# Mutations in a minibinder against a TlpA family protein disulfide reductase

The target was a TlpA family protein disulfide reductase from Flavobacterium.

Target sequence: MEPGTINVHFPDKATDYPKVGGTPYNDQLQKLNESLLKFDTDLYAFQNKNKDKYIKAVKAKDTVIVDQLLDQAMTLNKKKFDFLNTYPLKNPDHFMSVFLLQQRLMNGDTSFVQINSAFKKLPSKLKECRIGKELEQKLKEVENSRKETTQVATPSNASLSTESNTTKAPDFEGKSPDGKVVTLKSALGKITLLDFWASWCPPCRKENPNVVKLYADYHAKGFNILGVSLDDDVAKWKAAIVKDKITWPQVSNLKGWKDPIARLYNIEEIPTTFLLDAEGNIIARGLTGEALRAKVASLLH

Starting binder sequence: MKKIRDMTPKELLKVVREMKKETKNPFMKAMLEEIEELVEKAIEEGKDDPLATRPLMYKMVRYGWHELIERFLARQ

Predicted complex (target, then binder):
């Protein structure tokens, strides 16, 4: 791709745009394209400046230099995708925001809560265009599936937890990294955090230091944690436990998203957490960071 | 799962083809077709070790393909 060529294909048919007047959308699209061009130009300038160094390093099989340049190029390009991912939050009234949200969902982005929240903030005219209706339909399908798992148990079984305090977490067992069987019931304390994570999950890894500190502060007061890992590689799982200084019990079936425990809890994204009382009732869902600490502190004086 | 840079071009080609079959996004499909062509060319030139994957990644950085591939592999 040459500099000055925009690599991202945006909708260009009139039926894809809301009918809100031509000039404001054309100006918005032009400014967005100028920003994308700037990011691509910055990447090209970096790669052009380092062209001879890169070619020399490749010929010499100098993986240290090759990986340094690759990582720097990837960091520059990440700025473009960070810009695109935050654009709908900063510009909810722009047409391109509904398109970018659709692109994230179509690309398998697992951040349903974030996409759904941003969609709800869009003006109704953007929701009413073809792309907005398609996105709304797909988001409703995902939301209804989640509501069926959290609001109403099917009459034939107590199949799904809800966020209500009356909902009991389904019991399960799994194997620790050393092959010992651990059950949810055996892991319960006065308050228990059930933490779905994986070694390959960057936001999970960023949260782990906060959870380590929280565990250190409250474990003696009855705060337990049980980690359920969606890893499929025991060596990566163990390495992450050591690196992140995790000391609480851990289980995994080593089946990634197909983990029976993750399916039992209808886990569609990670990190996902449940806070349980001593009887195993779910008393909170999705708490992290300071909100999690505040809740645990309020329950364990 | 291996890091992308530790994959051979043949291993990478298999992943790219699986992604191309599954995606319904025409823009992503077009980008994956460009990636597929570059990887196929490297394999045709007899380059099938992980050292050959790094130059391919460097050429294709603007697509953010490493993040796309990592998300795909996480779902498998």
């Amino acid at each position: 791709m040459e500099p000055g060529t925009i690599n991202v294909h945006f909708p260009d048919k009139a039926t894809d745009y809301p009918k809100v007047g031509g000039t404001p959308y054309n100006d918005q699209l032009q400014k967005l394209n100028e920003s994308l061009l700037k990011f691509d130009t910055d990447l090209y300038a970096f790669q052009n400046k380092n062209k001879d160094k890169y070619i020399k390093a490749v010929k010499a099989k100098d993986t240290v230099i090759v990986d340094q340049l690759l990582d720097q190029a990837m960091t520059l390009n990440k700025k473009k995708f960070d810009f695109l991912n935050t654009y709908p939050l900063k510009n909810p009234d722009h047409f391109m925001s509904v398109f970018l949200l659709q692109q994230r969902l179509m690309n398998g982005d697992t951040s349903f809560v974030q996409i759904n929240s941003a969609f709800k903030k869009l003006p109704s005219k953007l929701k009413e265009c073809r792309i907005g209706k398609e996105l709304e339909q797909k988001l409703k399908e995902v939301e209804n599936s989640r509501k069926e798992t959290t609001q109403v148990a099917t009459p034939s079984n107590a199949s799904l937890s809800t966020e209500s305090n009356t909902t009991k977490a389904p019991d399960f067992e799994g194997k620790s990294p050393d092959g010992k069987v651990v059950t949810l019931k055996s892991a319960l304390g006065k308050i228990t955090l059930l933490d779905f994570w994986a070694s390959w999950c960057p936001p999970c890894r960023k949260e782990n230091p906060n959870v380590v500190k929280l565990y250190a502060d409250y474990h003696a007061k009855g705060f337990n944690i049980l980690g359920v890992s969606l890893d499929d590689d025991v060596a990566k799982w163990k390495a992450a436990i050591v690196k992140d200084k995790i000391t609480w019990p851990q289980v995994s079936n080593l089946k990634g998203w197909k983990d029976p425990i993750a399916r039992l809890y209808n886990i569609e994204e990670i990190p996902t957490t449940f806070l349980l009382d001593a009887e195993g009732n779910i008393i909170a869902r999705g708490l992290t960071g300071e909100a999690l600490r505040a809740k645990v502190a309020s329950l364990l004086h | 799962m291996k890091k992308i840079r530790d994959m051979t071009p043949k291993e990478l080609l298999k992943v790219v083809r699986e992604m191309k079959k599954e995606t319904k996004n025409p823009f992503m499909k077009a980008m994956l077709e460009e990636i597929e062509e570059l990887v196929e060319k490297a394999i045709e030139e007899g380059k099938d070790d992980p050292l050959a994957t790094r130059p391919l990644m460097y050429k294709m950085v603007r697509y953010g393909w490493h993040e796309l591939i990592e998300r795909f592999l996480a779902r498998q």

All structures and binding effects described here were predicted by computation, and none was measured in an experiment.

## M1I, R62F and R71A

The mutant M1I/R62F/R71A was predicted to impair binding severely, so the starting design remained the baseline. Binder R62 had made a backbone hydrogen bond with target K80, binder R71 had grazed target N107 and D109, and binder M1 had lacked a steady partner. The mutant could not be placed reliably on the target. Losing two long, charged side chains may have mattered, but the mutations could not be judged separately.

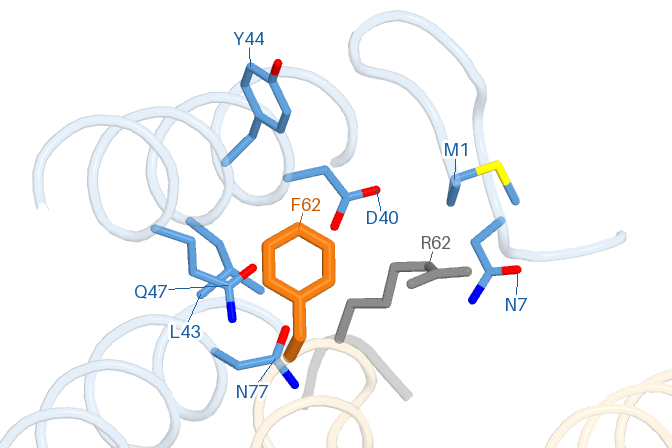
R62F, with the mutant laid onto the earlier pose, shows the old side chain in gray, the new one in orange and target residues including D40, Y44 and Q47 in blue. The close-ups each come from a single predicted structure, whose polar contacts are dashed; some don't hold up in repeat predictions, and the text doesn't count them.

## N25Q, V61L and Y63F

Predicted affinity fell with N25Q/V61L/Y63F, and the mutant was discarded. In a binder loop, N25 had hydrogen-bonded to target Q103 and N107, whereas the longer glutamine kept only the contact with target M106. In binder helix 3, leucine at 61 lost valine's contact with target L43 and its backbone hydrogen bond to target N77. Binder position 63 gave up only marginal contacts. Adding a carbon at 25 or 61 may have been enough to disturb the hydrogen-bond geometry.

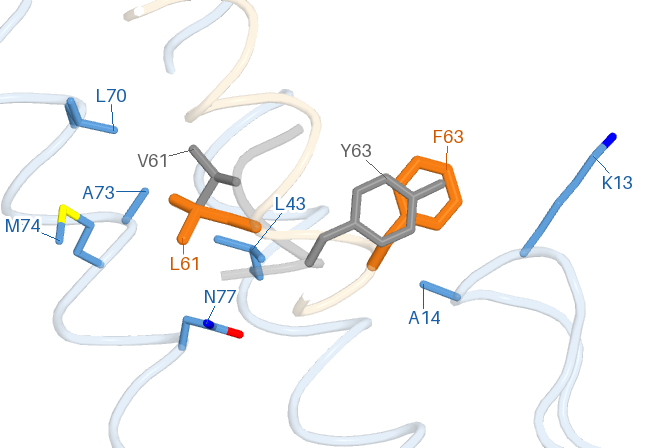
V61L and Y63F are shown with target residues including L43, A73, M74 and N77.

## M1Y, N25S and G64M

The combination M1Y/N25S/G64M was far inferior by the score and was dropped. No dependable arrangement of the complex emerged. Serine may have been too short to reproduce the hydrogen bonds of binder N25. Methionine may have crowded the binder loop at G64, which had lightly brushed target N77 and F81.

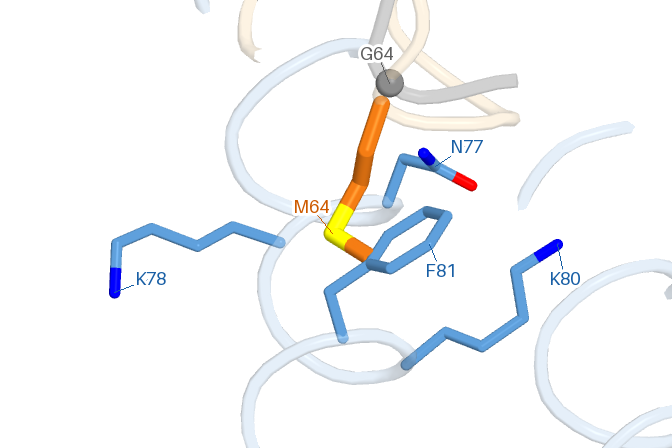
G64M is laid onto the earlier pose beside target N77, K78, K80 and F81.

## P55W and V61F

Together, P55W and V61F were predicted to weaken binding greatly, leaving the baseline unchanged. Binder P55 had rested against target V58, and binder V61 had sat among target L43, A73, M74 and N77. The mutant had no convincing pose, perhaps because this face of helix 3 lacked room for one or both of the large rings.

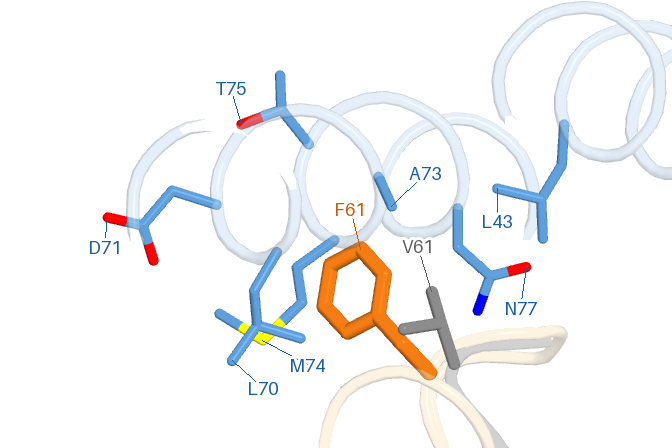
V61F is laid onto the earlier pose among target residues including L43, A73, M74 and N77.

## M31K, P55L and Y58W

The mutant M31K/P55L/Y58W was predicted to improve binding and became the baseline. Binder Y58 had lain among target Q47, Y54, L69, L70 and A73. Tryptophan retained these neighbors and the backbone hydrogen bond to Q47, and also reached target F46 and N50, suggesting that its larger ring filled this mostly hydrophobic site better. Binder L55 met target Y54 where proline had met V58, while binder K31 had no persistent contact.

In the shifted pose, binder R62 lay against target Y44 and hydrogen-bonded to Q47, and binder R54 gained a backbone hydrogen bond with target Y54. Binder F27 and M28 lost their packing against target H9 and N107, respectively. The gain could be assigned only to the three mutations together.

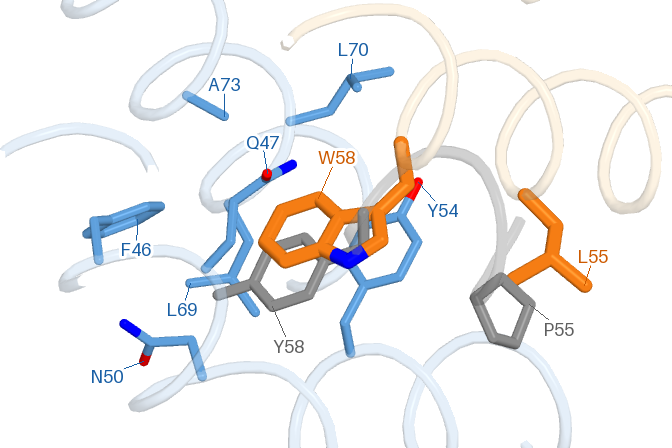
Y58W and P55L are shown with target residues including F46, Q47, N50 and Y54.

## F27Y and E67R

Predicted affinity rose with F27Y/E67R, and both mutations were carried forward. In binder helix 2, F27 had only skimmed target N107. After a shift in pose, tyrosine lay against target M106 and V142 and hydrogen-bonded to E141, as befits a ring with a polar tip.

In binder helix 4, E67 had scarcely reached target K78 and F81. Arginine settled against both and hydrogen-bonded to target N77. Its long stem and flat, hydrogen-donating head plausibly suited this mixed surface, although neither mutation was tested alone.

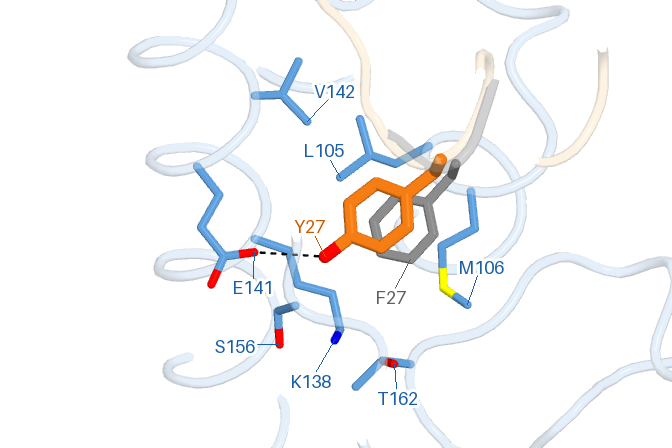
F27Y is shown near target M106, E141 and V142, with the old binder laid onto the new pose.

## K31M, V61S and R67Q

The set K31M/V61S/R67Q was predicted to diminish binding and was not kept. Binder S61 gained a hydrogen bond to target Q47 but gave up valine's nonpolar contacts with target A73 and M74. Binder Q67 still bonded to target N77 but no longer leaned on K78 and F81, and binder position 31 exchanged target N107 for I6. The lost packing may have outweighed the polar gains, which included a salt bridge from binder R71 to target D109.

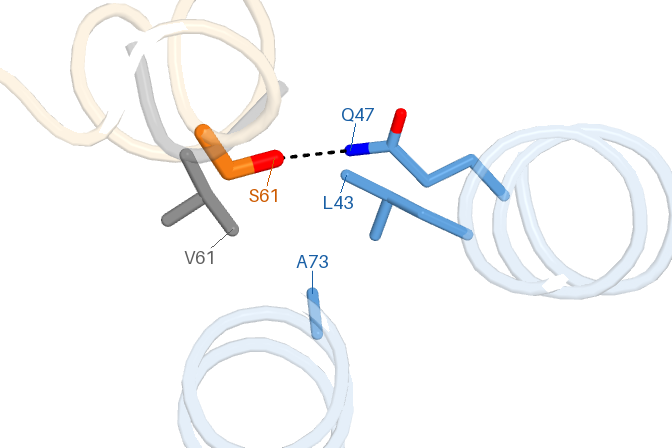
V61S is shown with target L43, Q47 and A73, with the old binder laid onto the new pose.

## K24H, V61E and R71H

The mutant K24H/V61E/R71H was inferior by the score, and the baseline stood. Binder position 24 lost its contact with target R146, position 71 moved from target S111 to G108 and D109, and binder Y27 parted from target M106 and E141. Binder E61 kept valine's contacts, reached target L43 and added a hydrogen bond to target N77. Placing a carboxylate among nonpolar side chains may nevertheless have cost more in lost hydration than those contacts repaid.

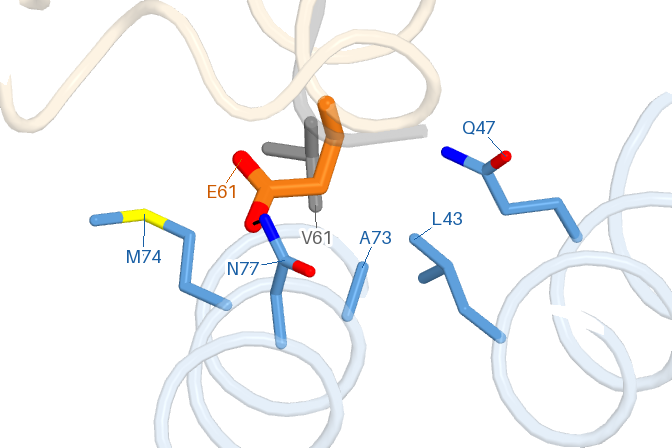
V61E is shown among target L43, A73, M74 and N77, with the old binder laid onto the new pose.

## M57F and R67I

With M57F/R67I, predicted affinity fell sharply, and the pair was discarded. Binder F57 kept methionine's contact with target L70 and added M74. Binder I67 still touched target F81 but lost K78 and the hydrogen bond to N77, which its side chain could not supply. Either that loss or crowding by the new ring could have contributed.

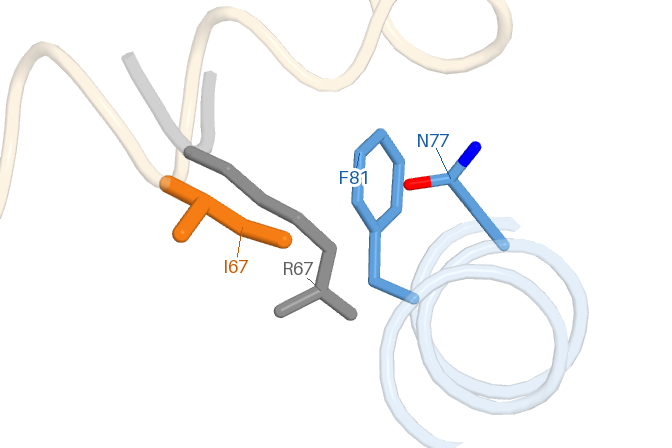
R67I is shown beside target N77 and F81, with the old binder laid onto the new pose.

## K29L

The single mutation K29L was predicted to strengthen binding and joined the baseline. Neither lysine nor leucine at this helix 2 position touched the target consistently, so direct contacts did not explain the gain. Leucine may have altered the binder's internal packing.

As the pose shifted, binder N25 hydrogen-bonded to the backbone of target M106, binder K31 bonded to target N107, and binder R71 reached target D109. Other contacts disappeared, including the hydrogen bond between binder Y27 and target E141.

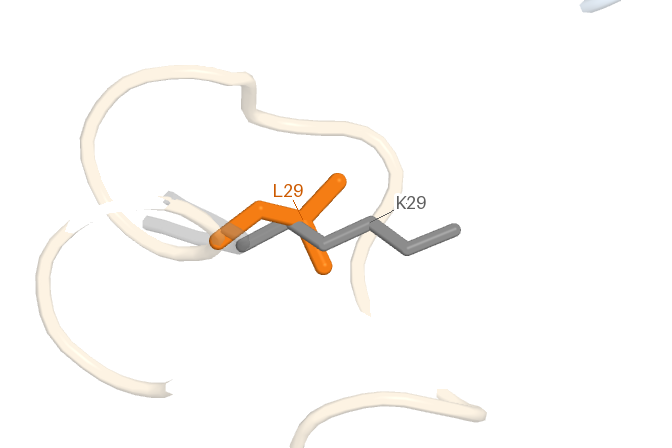
K29L is shown with the old binder laid onto the new pose and no target residue close enough to draw.

## G64T

On its own, G64T was predicted to impair binding severely, so glycine was retained. Binder G64 had only grazed target N77, whereas threonine rested on target F81. The pose changed, however, and binder K31, H66 and R71 lost interactions with target N107, N77 and D109, respectively. This loop may have needed glycine's small size or unusual backbone freedom, which would also fit the earlier mutant containing G64M.

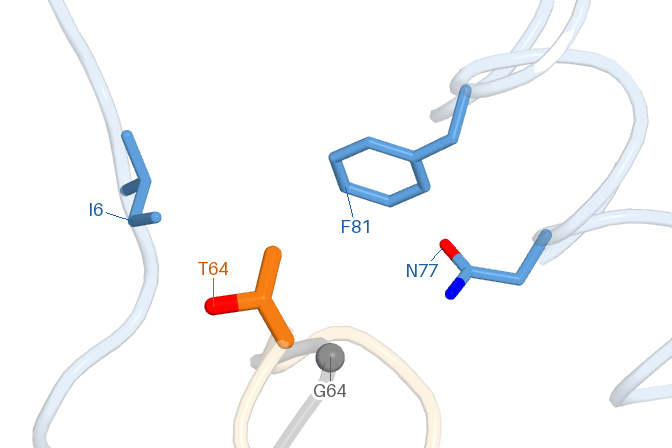
G64T is shown with target I6, N77 and F81.

## Y27Q, R62G and H66Q

The mutant Y27Q/R62G/H66Q was predicted to weaken binding and was set aside. In the baseline, binder Y27 now nestled against target M106, F274, I282 and R285, and glutamine held none of these. Binder G62 traded arginine's contacts with target Y44 and Q47 for a hydrogen bond between its backbone and that of target G4. Binder Q66 merely brushed target M74, where histidine had covered M74 and N77. The combined loss of side-chain packing was the likely cause.

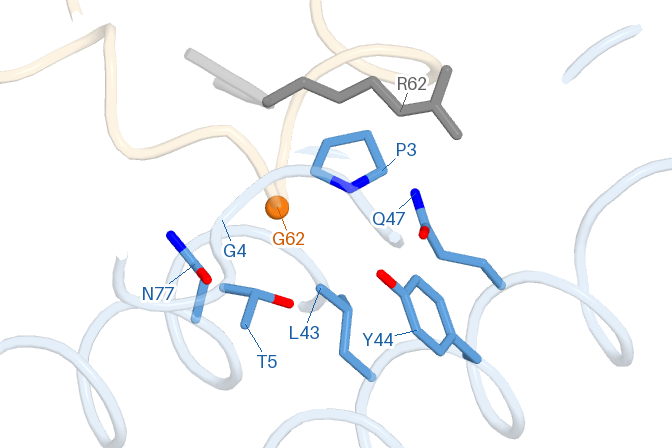
R62G is shown with target residues including G4, Y44 and Q47.

## L51K and R67K

The pair L51K/R67K was inferior by the score and was not adopted. Binder position 51 moved from target K61 to V58, possibly because the two lysines repelled each other. Binder K67 kept target F81 but lost K78 and the hydrogen bond to N77, suggesting that positive charge alone could not replace arginine. Binder E34 gained a salt bridge to target R285, while binder R54 lost one to target D67.

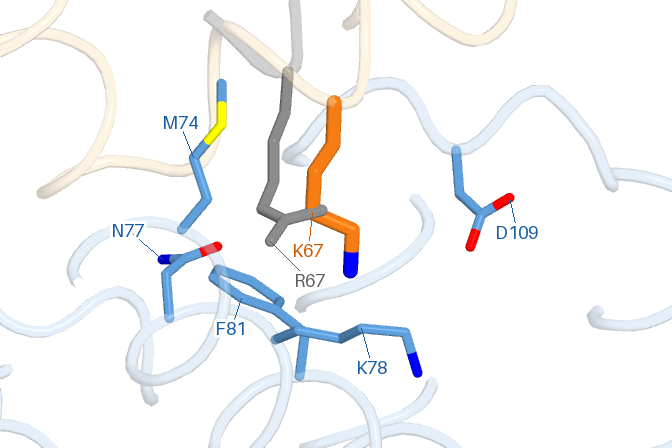
R67K is shown with target residues including N77, K78 and F81.

## R71Q

Predicted affinity fell with R71Q, and arginine stayed. From helix 4, binder R71 had hydrogen-bonded to the backbone of target G108 and stretched along D109, T110 and S111. Glutamine made only glancing contact with T110. The shorter, neutral side chain was probably less suited to spanning this loop with its acidic residue, and a new contact from binder R75 to target T110 did not compensate.

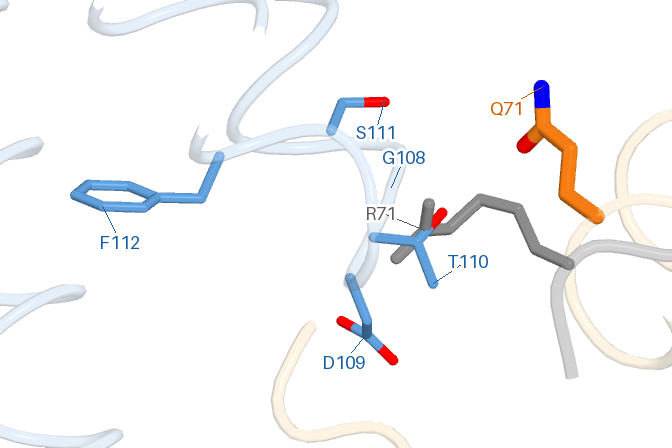
R71Q is shown beside target G108, D109, T110, S111 and F112.

## The resulting design

The best design carried F27Y, K29L, M31K, P55L, Y58W and E67R. It was far superior to the starting binder by the score, and its interface was predicted with confidence.

Final binder sequence: MKKIRDMTPKELLKVVREMKKETKNPYMLAKLEEIEELVEKAIEEGKDDPLATRLLMWKMVRYGWHRLIERFLARQ

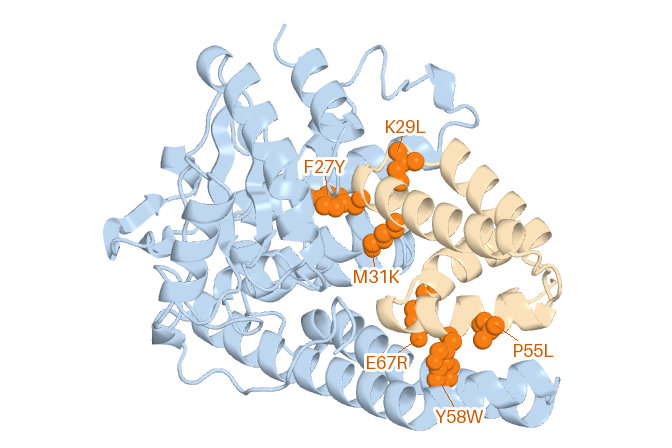
The whole final complex is shown with the target in pale blue, the binder in pale orange and the side chains that differ from the start as orange spheres.

## What the predictions favored

The predictions favored a nonpolar face on binder helix 3, with a large aromatic residue at 58 reaching target F46, Y54 and L70, supported by binder L51, L55, M57 and a compact V61. Around this face, binder R5 and R54 paired with target D67, and binder R62 engaged target Y44 and Q47. They also favored binder tyrosine at 27 against target M106 and F274, arginine at 67 for target N77, K78 and F81, and arginine at 71 along the target loop from G108 to S111.

Only the preferences for binder L29, G64 and R71 were isolated by single mutations, and the rest were inferred from combined mutations or modelled contacts. Within that limit, the predictions argued against adding a side chain at binder 64, shortening the arginines at 62, 67 and 71, replacing N25, or making position 61 bulkier or polar.